The surface covered by this 90-residue minibinder is a helical face of the target and the adjoining C-terminal tail. The target is a DUF2007 domain-containing protein from Bacteroidota, possibly just one domain of it. All structures are models, and the effects on binding are estimates that have not been tested experimentally.

Target sequence: MKTVARCSTHFQADVIKGNLENEGFHPVVFDNSMNSFLPVNTTNGKNLIDVRVPDQEYEAALAYLDTKKNQPD

Starting binder: SSREFARSVFPSFVRFVRNDPEIKSMLSPGEINEFVRVLEETYREMEGASPEEIFEGMWKRNKKRFSSKVVNVANLRLLIIMDRKAAAAN

In silico complex, binder last:
Amino acid sequence: MKTVARCSTHFQADVIKGNLENEGFHPVVFDNSMNSFLPVNTTNGKNLIDVRVPDQEYEAALAYLDTKKNQPD
Amino acid sequence: SSREFARSVFPSFVRFVRNDPEIKSMLSPGEINEFVRVLEETYREMEGASPEEIFEGMWKRNKKRFSSKVVNVANLRLLIIMDRKAAAAN
């Protein structure tokens, strides 16, 4: 599993996960906020929730999200 | 400020919802008008709340009225617009 997005809330992670699922990917949400070996406050407690995909989906899922990030307003 | 950030993000988001081809393929014009009306009402009712709180409020209201696919498409766009505005401010 590899991380394609880091989020500050479960709501944000669920939105990204739902969009990836709609495209046929198999994302999972991984909450690092209770993991003692990660620095919980290095970003003021932000970006602790990962959206991860299977390794074989990683490049395609990143490309999809990057395409969305590059859409004009 | 959070309030100025929300004001700069919200018009871009409404424009996206009204014009996006993917949303238009899933919703009629009347349904798009209703989606936008809910967004505008939520934004006004939550004036002074953080951008994250306003965003979650919009999501909870529209999730009850529209398909998860439509709501997910719109909400991903909102996240991206918020990230862009934050990066532009430094």

At the start, the binder's fourth helix rests on target Phe11. Its fifth helix runs along the target from Gln12 to Asn19 and reaches Lys68, Lys69 and the tail, Gln71 to Asp73. All substitutions are in the binder, and each mutant is made from the best design so far.

E56P+N75D changes binder Glu56, which packs on target Phe11, and binder Asn75, which lies against target Val15. The predicted call is much worse binding. No reliable bound arrangement emerges. Proline may disrupt the fourth helix, and aspartate may put a charge against a nonpolar surface, but the two effects cannot be separated.

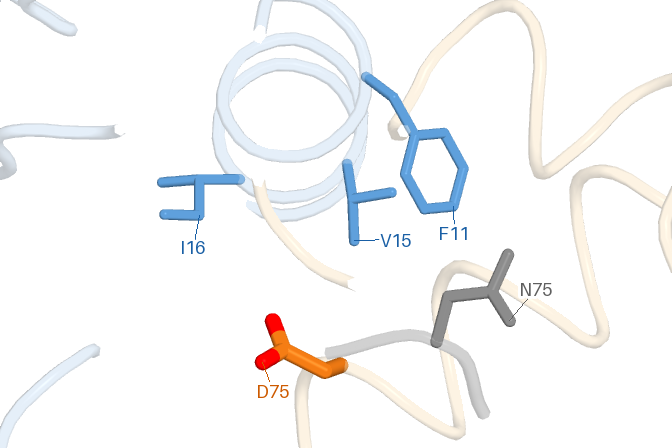
N75D, overlaid on the earlier design's pose near target Phe11, Val15 and Ile16, with the old side chain gray, the new one orange and target residues blue. Here and below, any dashes link polar atoms that lie close in one sampled model; the text follows the consensus of the predictions, so the two can differ.

N72L replaces binder Asn72, which sits over target Gly18 and hydrogen-bonds through its backbone to target Asn19. Compared with the best design so far, its predicted binding is judged far worse. The model cannot place this mutant with confidence. A branched, nonpolar side chain may fit poorly where the helices approach so closely.

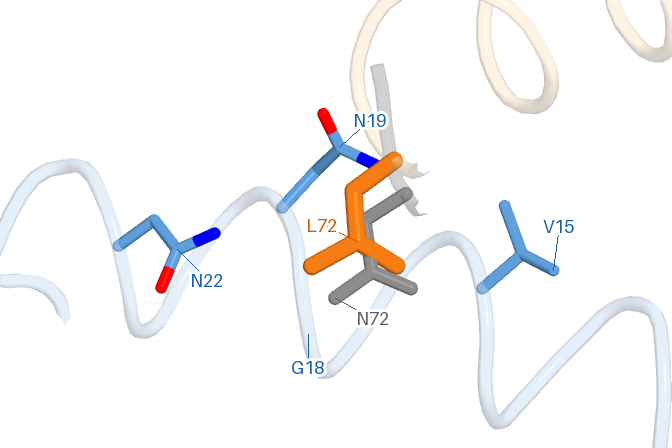
N72L beside target Val15, Gly18, Asn19 and Asn22.

R84Y removes an arginine that hydrogen-bonds to the backbone of target Lys69 and Gln71 and forms a salt bridge with target Asp73. Think of it as a large downgrade to predicted binding. The pose becomes uncertain, probably because tyrosine supplies neither the positive charge nor the several hydrogen-bond donors of arginine.

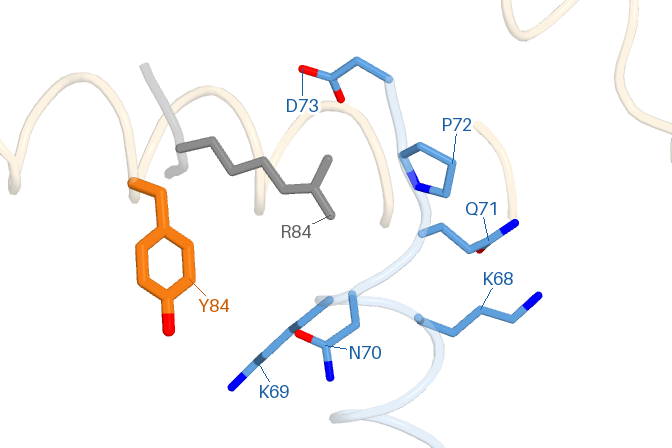
R84Y, overlaid on the earlier pose, with target Lys68 through Asp73.

E56L+L79Y alters binder Glu56, on target Phe11, together with binder Leu79, which nestles among target Gln12, Val15 and Ile16. The call is weaker predicted binding. No dependable complex is obtained. Tyrosine may be too large for the leucine's site, although the substitution at position 56 could also be responsible.

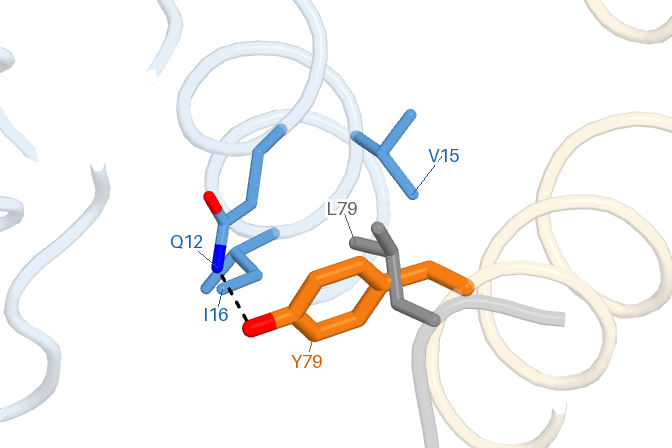
L79Y among target Gln12, Val15 and Ile16.

R84F again replaces the binder arginine that links to target Lys69, Gln71 and Asp73. Set against the best design so far, the mutant is predicted to bind far more weakly. Its placement is unresolved. As with tyrosine, an aromatic ring seems a poor partner for backbone carbonyls and a carboxylate.

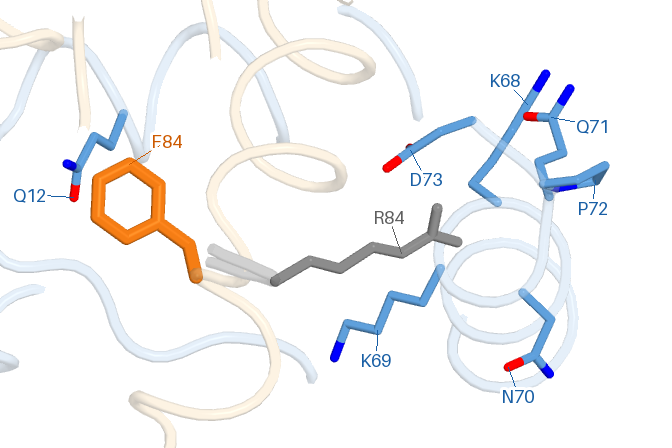
R84F, overlaid on the earlier pose, with target Gln12 and Lys68 through Asp73.

R77M changes binder Arg77, which packs on target Gln71, hydrogen-bonds to the backbone of Gln71 and Pro72, and pairs with Asp73. This amounts to a severe downgrade in modeled binding. No convincing pose remains. Methionine is long and flexible but uncharged, which suggests that the tail needs a cationic hydrogen-bond donor here.

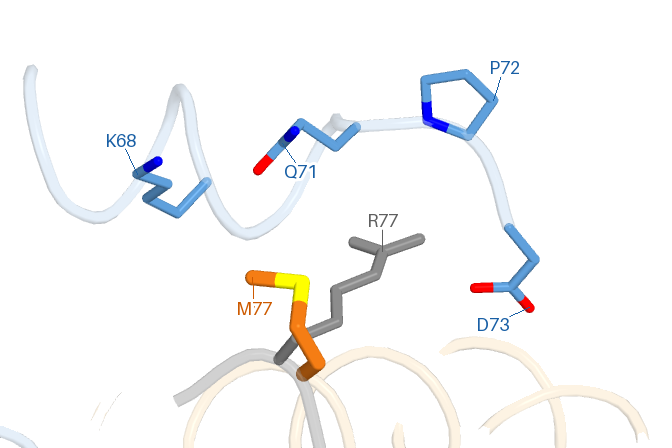
R77M, overlaid on the earlier pose, near target Lys68, Gln71, Pro72 and Asp73.

F55Y adds a hydroxyl to binder Phe55, whose ring packs on target Phe11. The predicted call is essentially no difference. Tyrosine keeps the same contact, and its hydroxyl apparently contributes little. The starting sequence remains the best design so far.

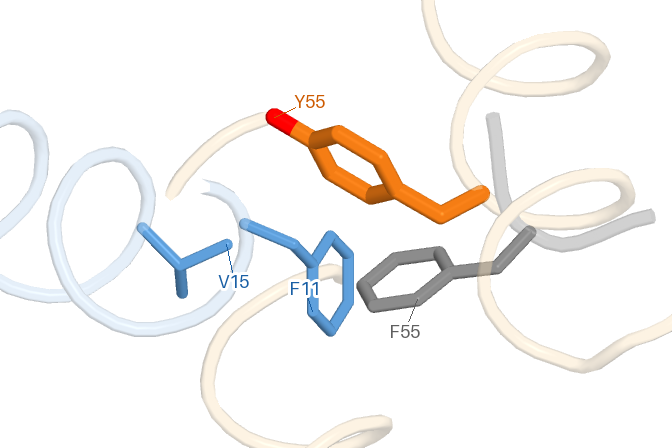
F55Y near target Phe11 and Val15, with the old binder overlaid on the new pose.

N72M replaces the binder asparagine that covers target Gly18 and bonds through its backbone to Asn19. Relative to the best design so far, its modeled binding is judged worse. Methionine retains the backbone bond and touches target Val15, Gly18 and Asn19, but binder Leu79 loses contact with Val15. The extra bulk may shift the helix, with the flexible chain accommodated more easily than leucine.

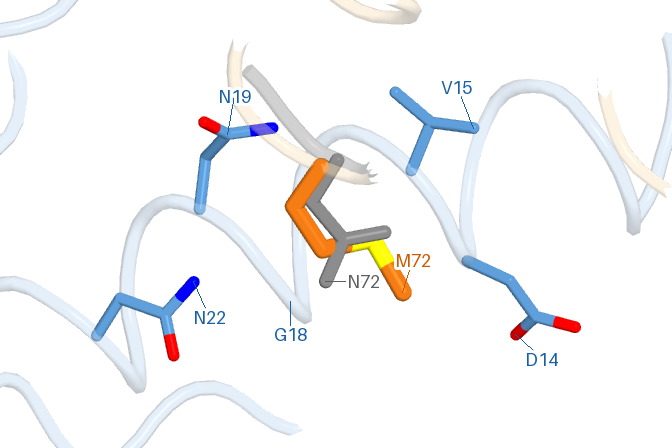
N72M with target Asp14, Val15, Gly18, Asn19 and Asn22.

R77K+D83E changes binder Arg77, which engages target Gln71, Pro72 and Asp73, and binder Asp83, which has no persistent target contact. Think of the pair as an upgrade to predicted binding, and both substitutions are carried forward. Lys77 keeps only the salt bridge to Asp73, while Glu83 makes no lasting contact. Target Phe11 gains binder Glu52, Asn75 and Leu79 as partners and loses Phe55 and Trp59. The binder may have settled differently, but neither substitution can be credited alone.

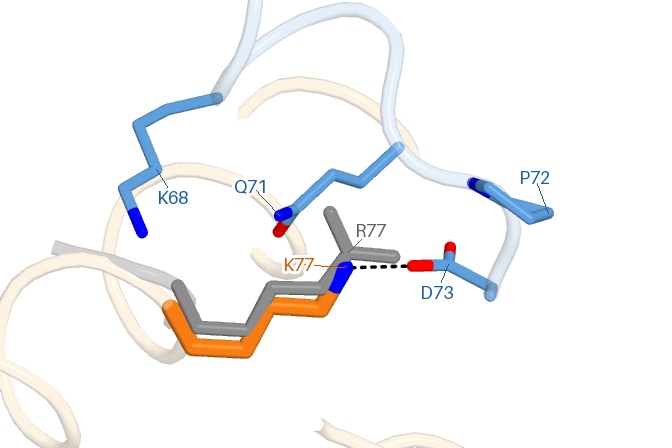
R77K near target Lys68, Gln71, Pro72 and Asp73.

V73H replaces binder Val73, which only grazes target Asn19. The call is better predicted binding, and this becomes the best design so far. His73 merely brushes target Asn19 and Lys68, so its own contacts do not explain the gain. Elsewhere, binder Glu52 now packs on target Thr9 and hydrogen-bonds to Thr9 and Gln12, and binder Glu22 no longer lies near the like-charged target Glu23. These shifts may outweigh the loss of two binder contacts, Asn75 with target Phe11 and Lys77 with target Asp73.

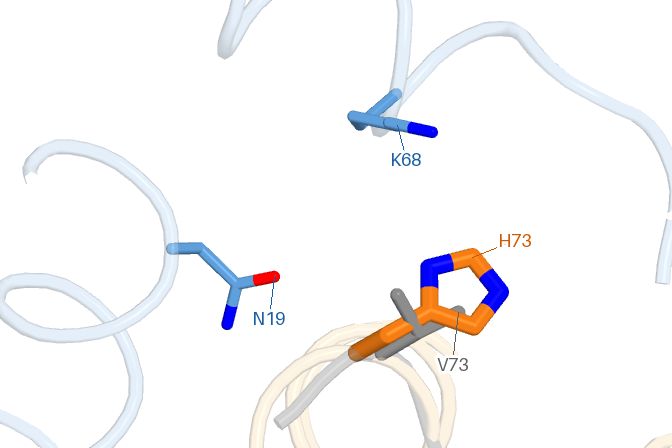
V73H beside target Asn19 and Lys68.

M46V changes Met46 in the binder's third helix, a residue with no steady hold on the target. Against the best design so far, its predicted binding is judged much worse. Valine makes no regular contact either, yet binder Glu52 loses its hydrogen bonds to target Thr9 and Gln12 and its packing on Phe11. Methionine may support the neighboring fourth helix in a way that the shorter, β-branched valine cannot.

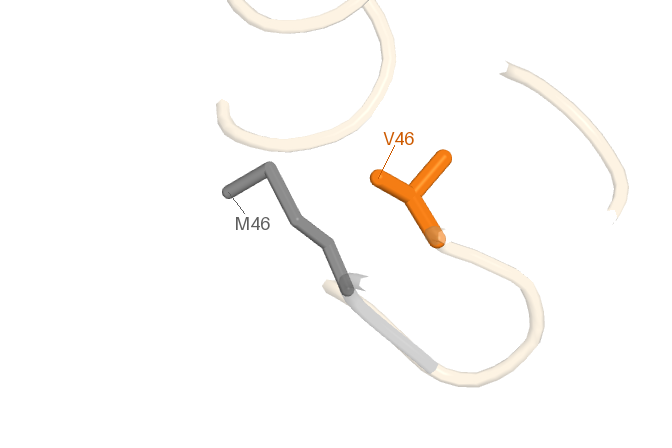
M46V, with no target residue close enough to be drawn.

W59L replaces binder Trp59, which in the best design so far spans target Phe11, Asp14 and Val15. It represents a large downgrade to computed binding. Leucine reaches only Phe11. Binder Glu52 and Leu79 also lose Phe11, and binder Lys69 leaves target Asn22, although binder Lys77 regains its salt bridge. The broad indole probably both covers this patch and helps seat the surrounding residues.

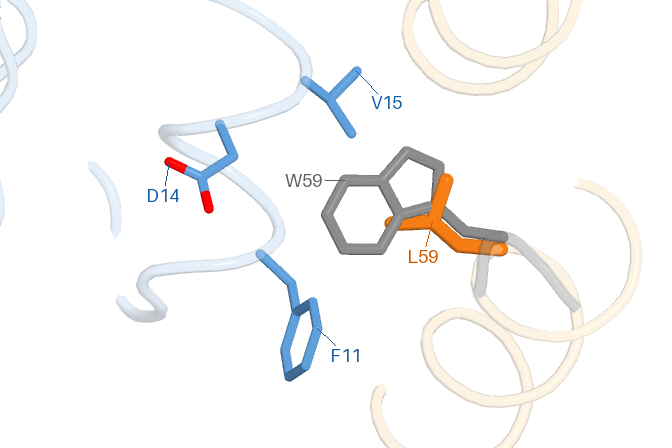
W59L with target Phe11, Asp14 and Val15.

L79S shortens binder Leu79, now in contact with target Phe11, Gln12, Val15 and Ile16. The predicted call is far worse binding. The mutant has no well-defined position on the target. A small polar side chain would leave this largely hydrophobic site unfilled, which is the likely cause.

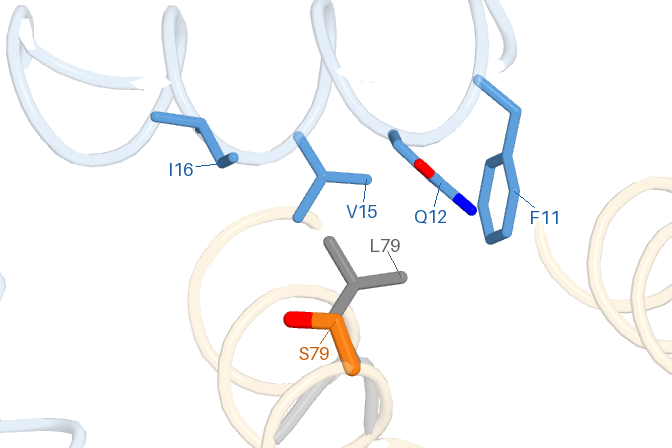
L79S, overlaid on the earlier pose, among target Phe11, Gln12, Val15 and Ile16.

K77R restores arginine in place of binder Lys77, which hydrogen-bonds to the backbone of target Pro72. Compared with the best design so far, the mutant is predicted to bind much less well. Arginine bonds to the backbone of target Lys68 and Gln71, to the Gln71 side chain and to Asp73. However, binder Glu52 loses target Phe11, and binder Trp59 loses Asp14 and Val15. In this background, a richer network at the tail seems to come at the expense of packing at the other end.

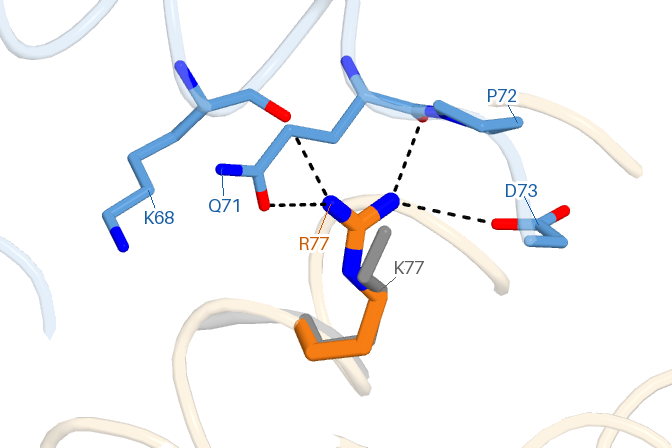
K77R near target Lys68, Gln71, Pro72 and Asp73.

I80T changes binder Ile80, which lies against target Lys68 and Lys69. Think of it as a major downgrade to expected binding. The models give no trustworthy pose. Threonine keeps the β-branch but is smaller and polar, so it probably covers the aliphatic stems of the two lysines poorly.

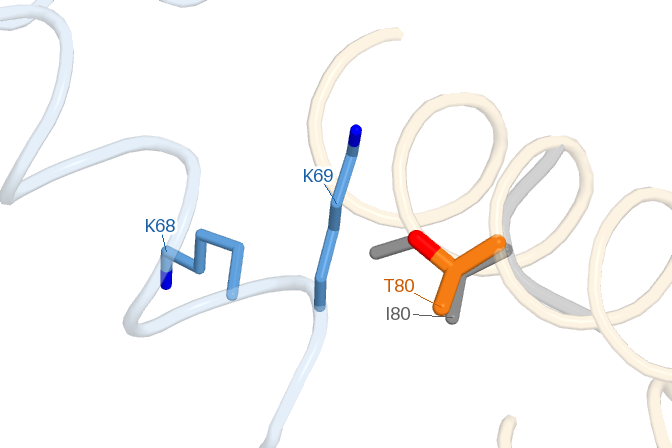
I80T beside target Lys68 and Lys69.

N75F replaces binder Asn75, which touches target Val15. The call is stronger predicted binding, and the substitution is kept. Phenylalanine packs on both Val15 and Phe11 of the target. An aromatic ring plausibly buries this nonpolar patch better than an amide does.

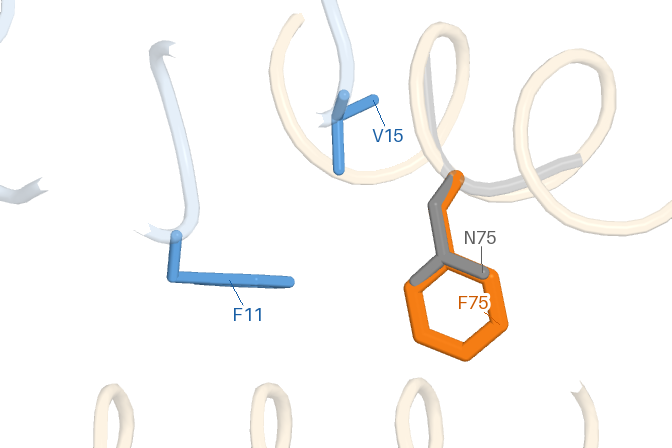
N75F against target Phe11 and Val15.

N72S+R84H changes binder Asn72, whose backbone bonds to target Asn19, and binder Arg84, which holds target Lys69, Gln71 and Asp73. Weighed against the best design so far, its predicted binding is judged worse. Serine keeps the backbone bond and packs on target Gly18 and Asn19, whereas histidine makes no sustained contact. Binder Lys77 also loses its bond to target Pro72, and binder Ile80 leaves target Lys69. Loss of the arginine is the likelier cause, given the other mutants at position 84, but serine is not tested alone.

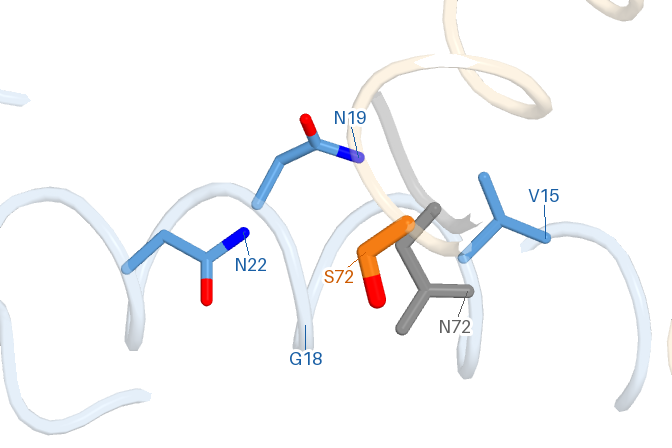
N72S with target Val15, Gly18, Asn19 and Asn22.

The best design overall carries V73H+N75F+R77K+D83E. It is predicted to bind far better than the starting design, and its interface is modeled with confidence.

Final binder: SSREFARSVFPSFVRFVRNDPEIKSMLSPGEINEFVRVLEETYREMEGASPEEIFEGMWKRNKKRFSSKVVNHAFLKLLIIMERKAAAAN

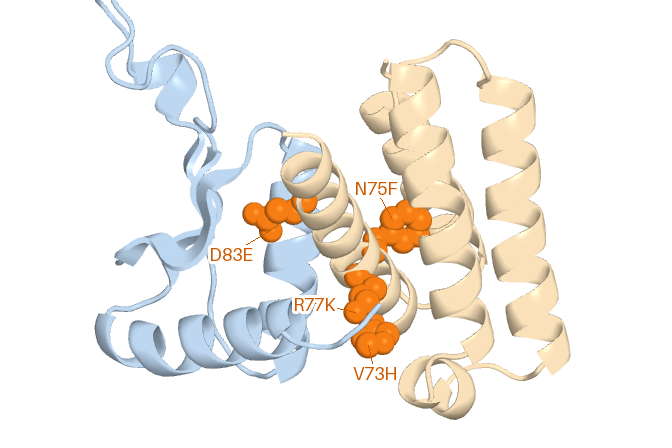
The whole final complex, with the target pale blue, the binder pale orange and the side chains that differ from the start shown as orange spheres.

For this target, the predictions favor thorough coverage of the hydrophobic patch formed by Phe11, Val15 and Ile16. The binder supplies it with a broad tryptophan at 59, phenylalanine at 75, leucine at 79 and either phenylalanine or tyrosine at 55. At the edge of the patch, binder Glu52 hydrogen-bonds to target Thr9 and Gln12. Binder Leu76 and Ile80 provide aliphatic packing against target Lys68, with Leu76 also reaching target Asn19 and Ile80 reaching target Lys69.

At the target's tail, the models favor positively charged hydrogen-bond donors, namely arginine at binder position 84 and, in the improved background, lysine at 77. They also favor a compact asparagine at binder position 72, near target Gly18 and Asn19, and histidine over valine at 73, apparently for indirect reasons.

The predictions argue against smaller side chains at binder positions 59, 79 and 80, bulky nonpolar ones at 72, methionine at 77 and aromatic rings at 84. Binder Met46 is also best retained, since replacing it with valine sharply weakens modeled binding even though it lies outside the interface.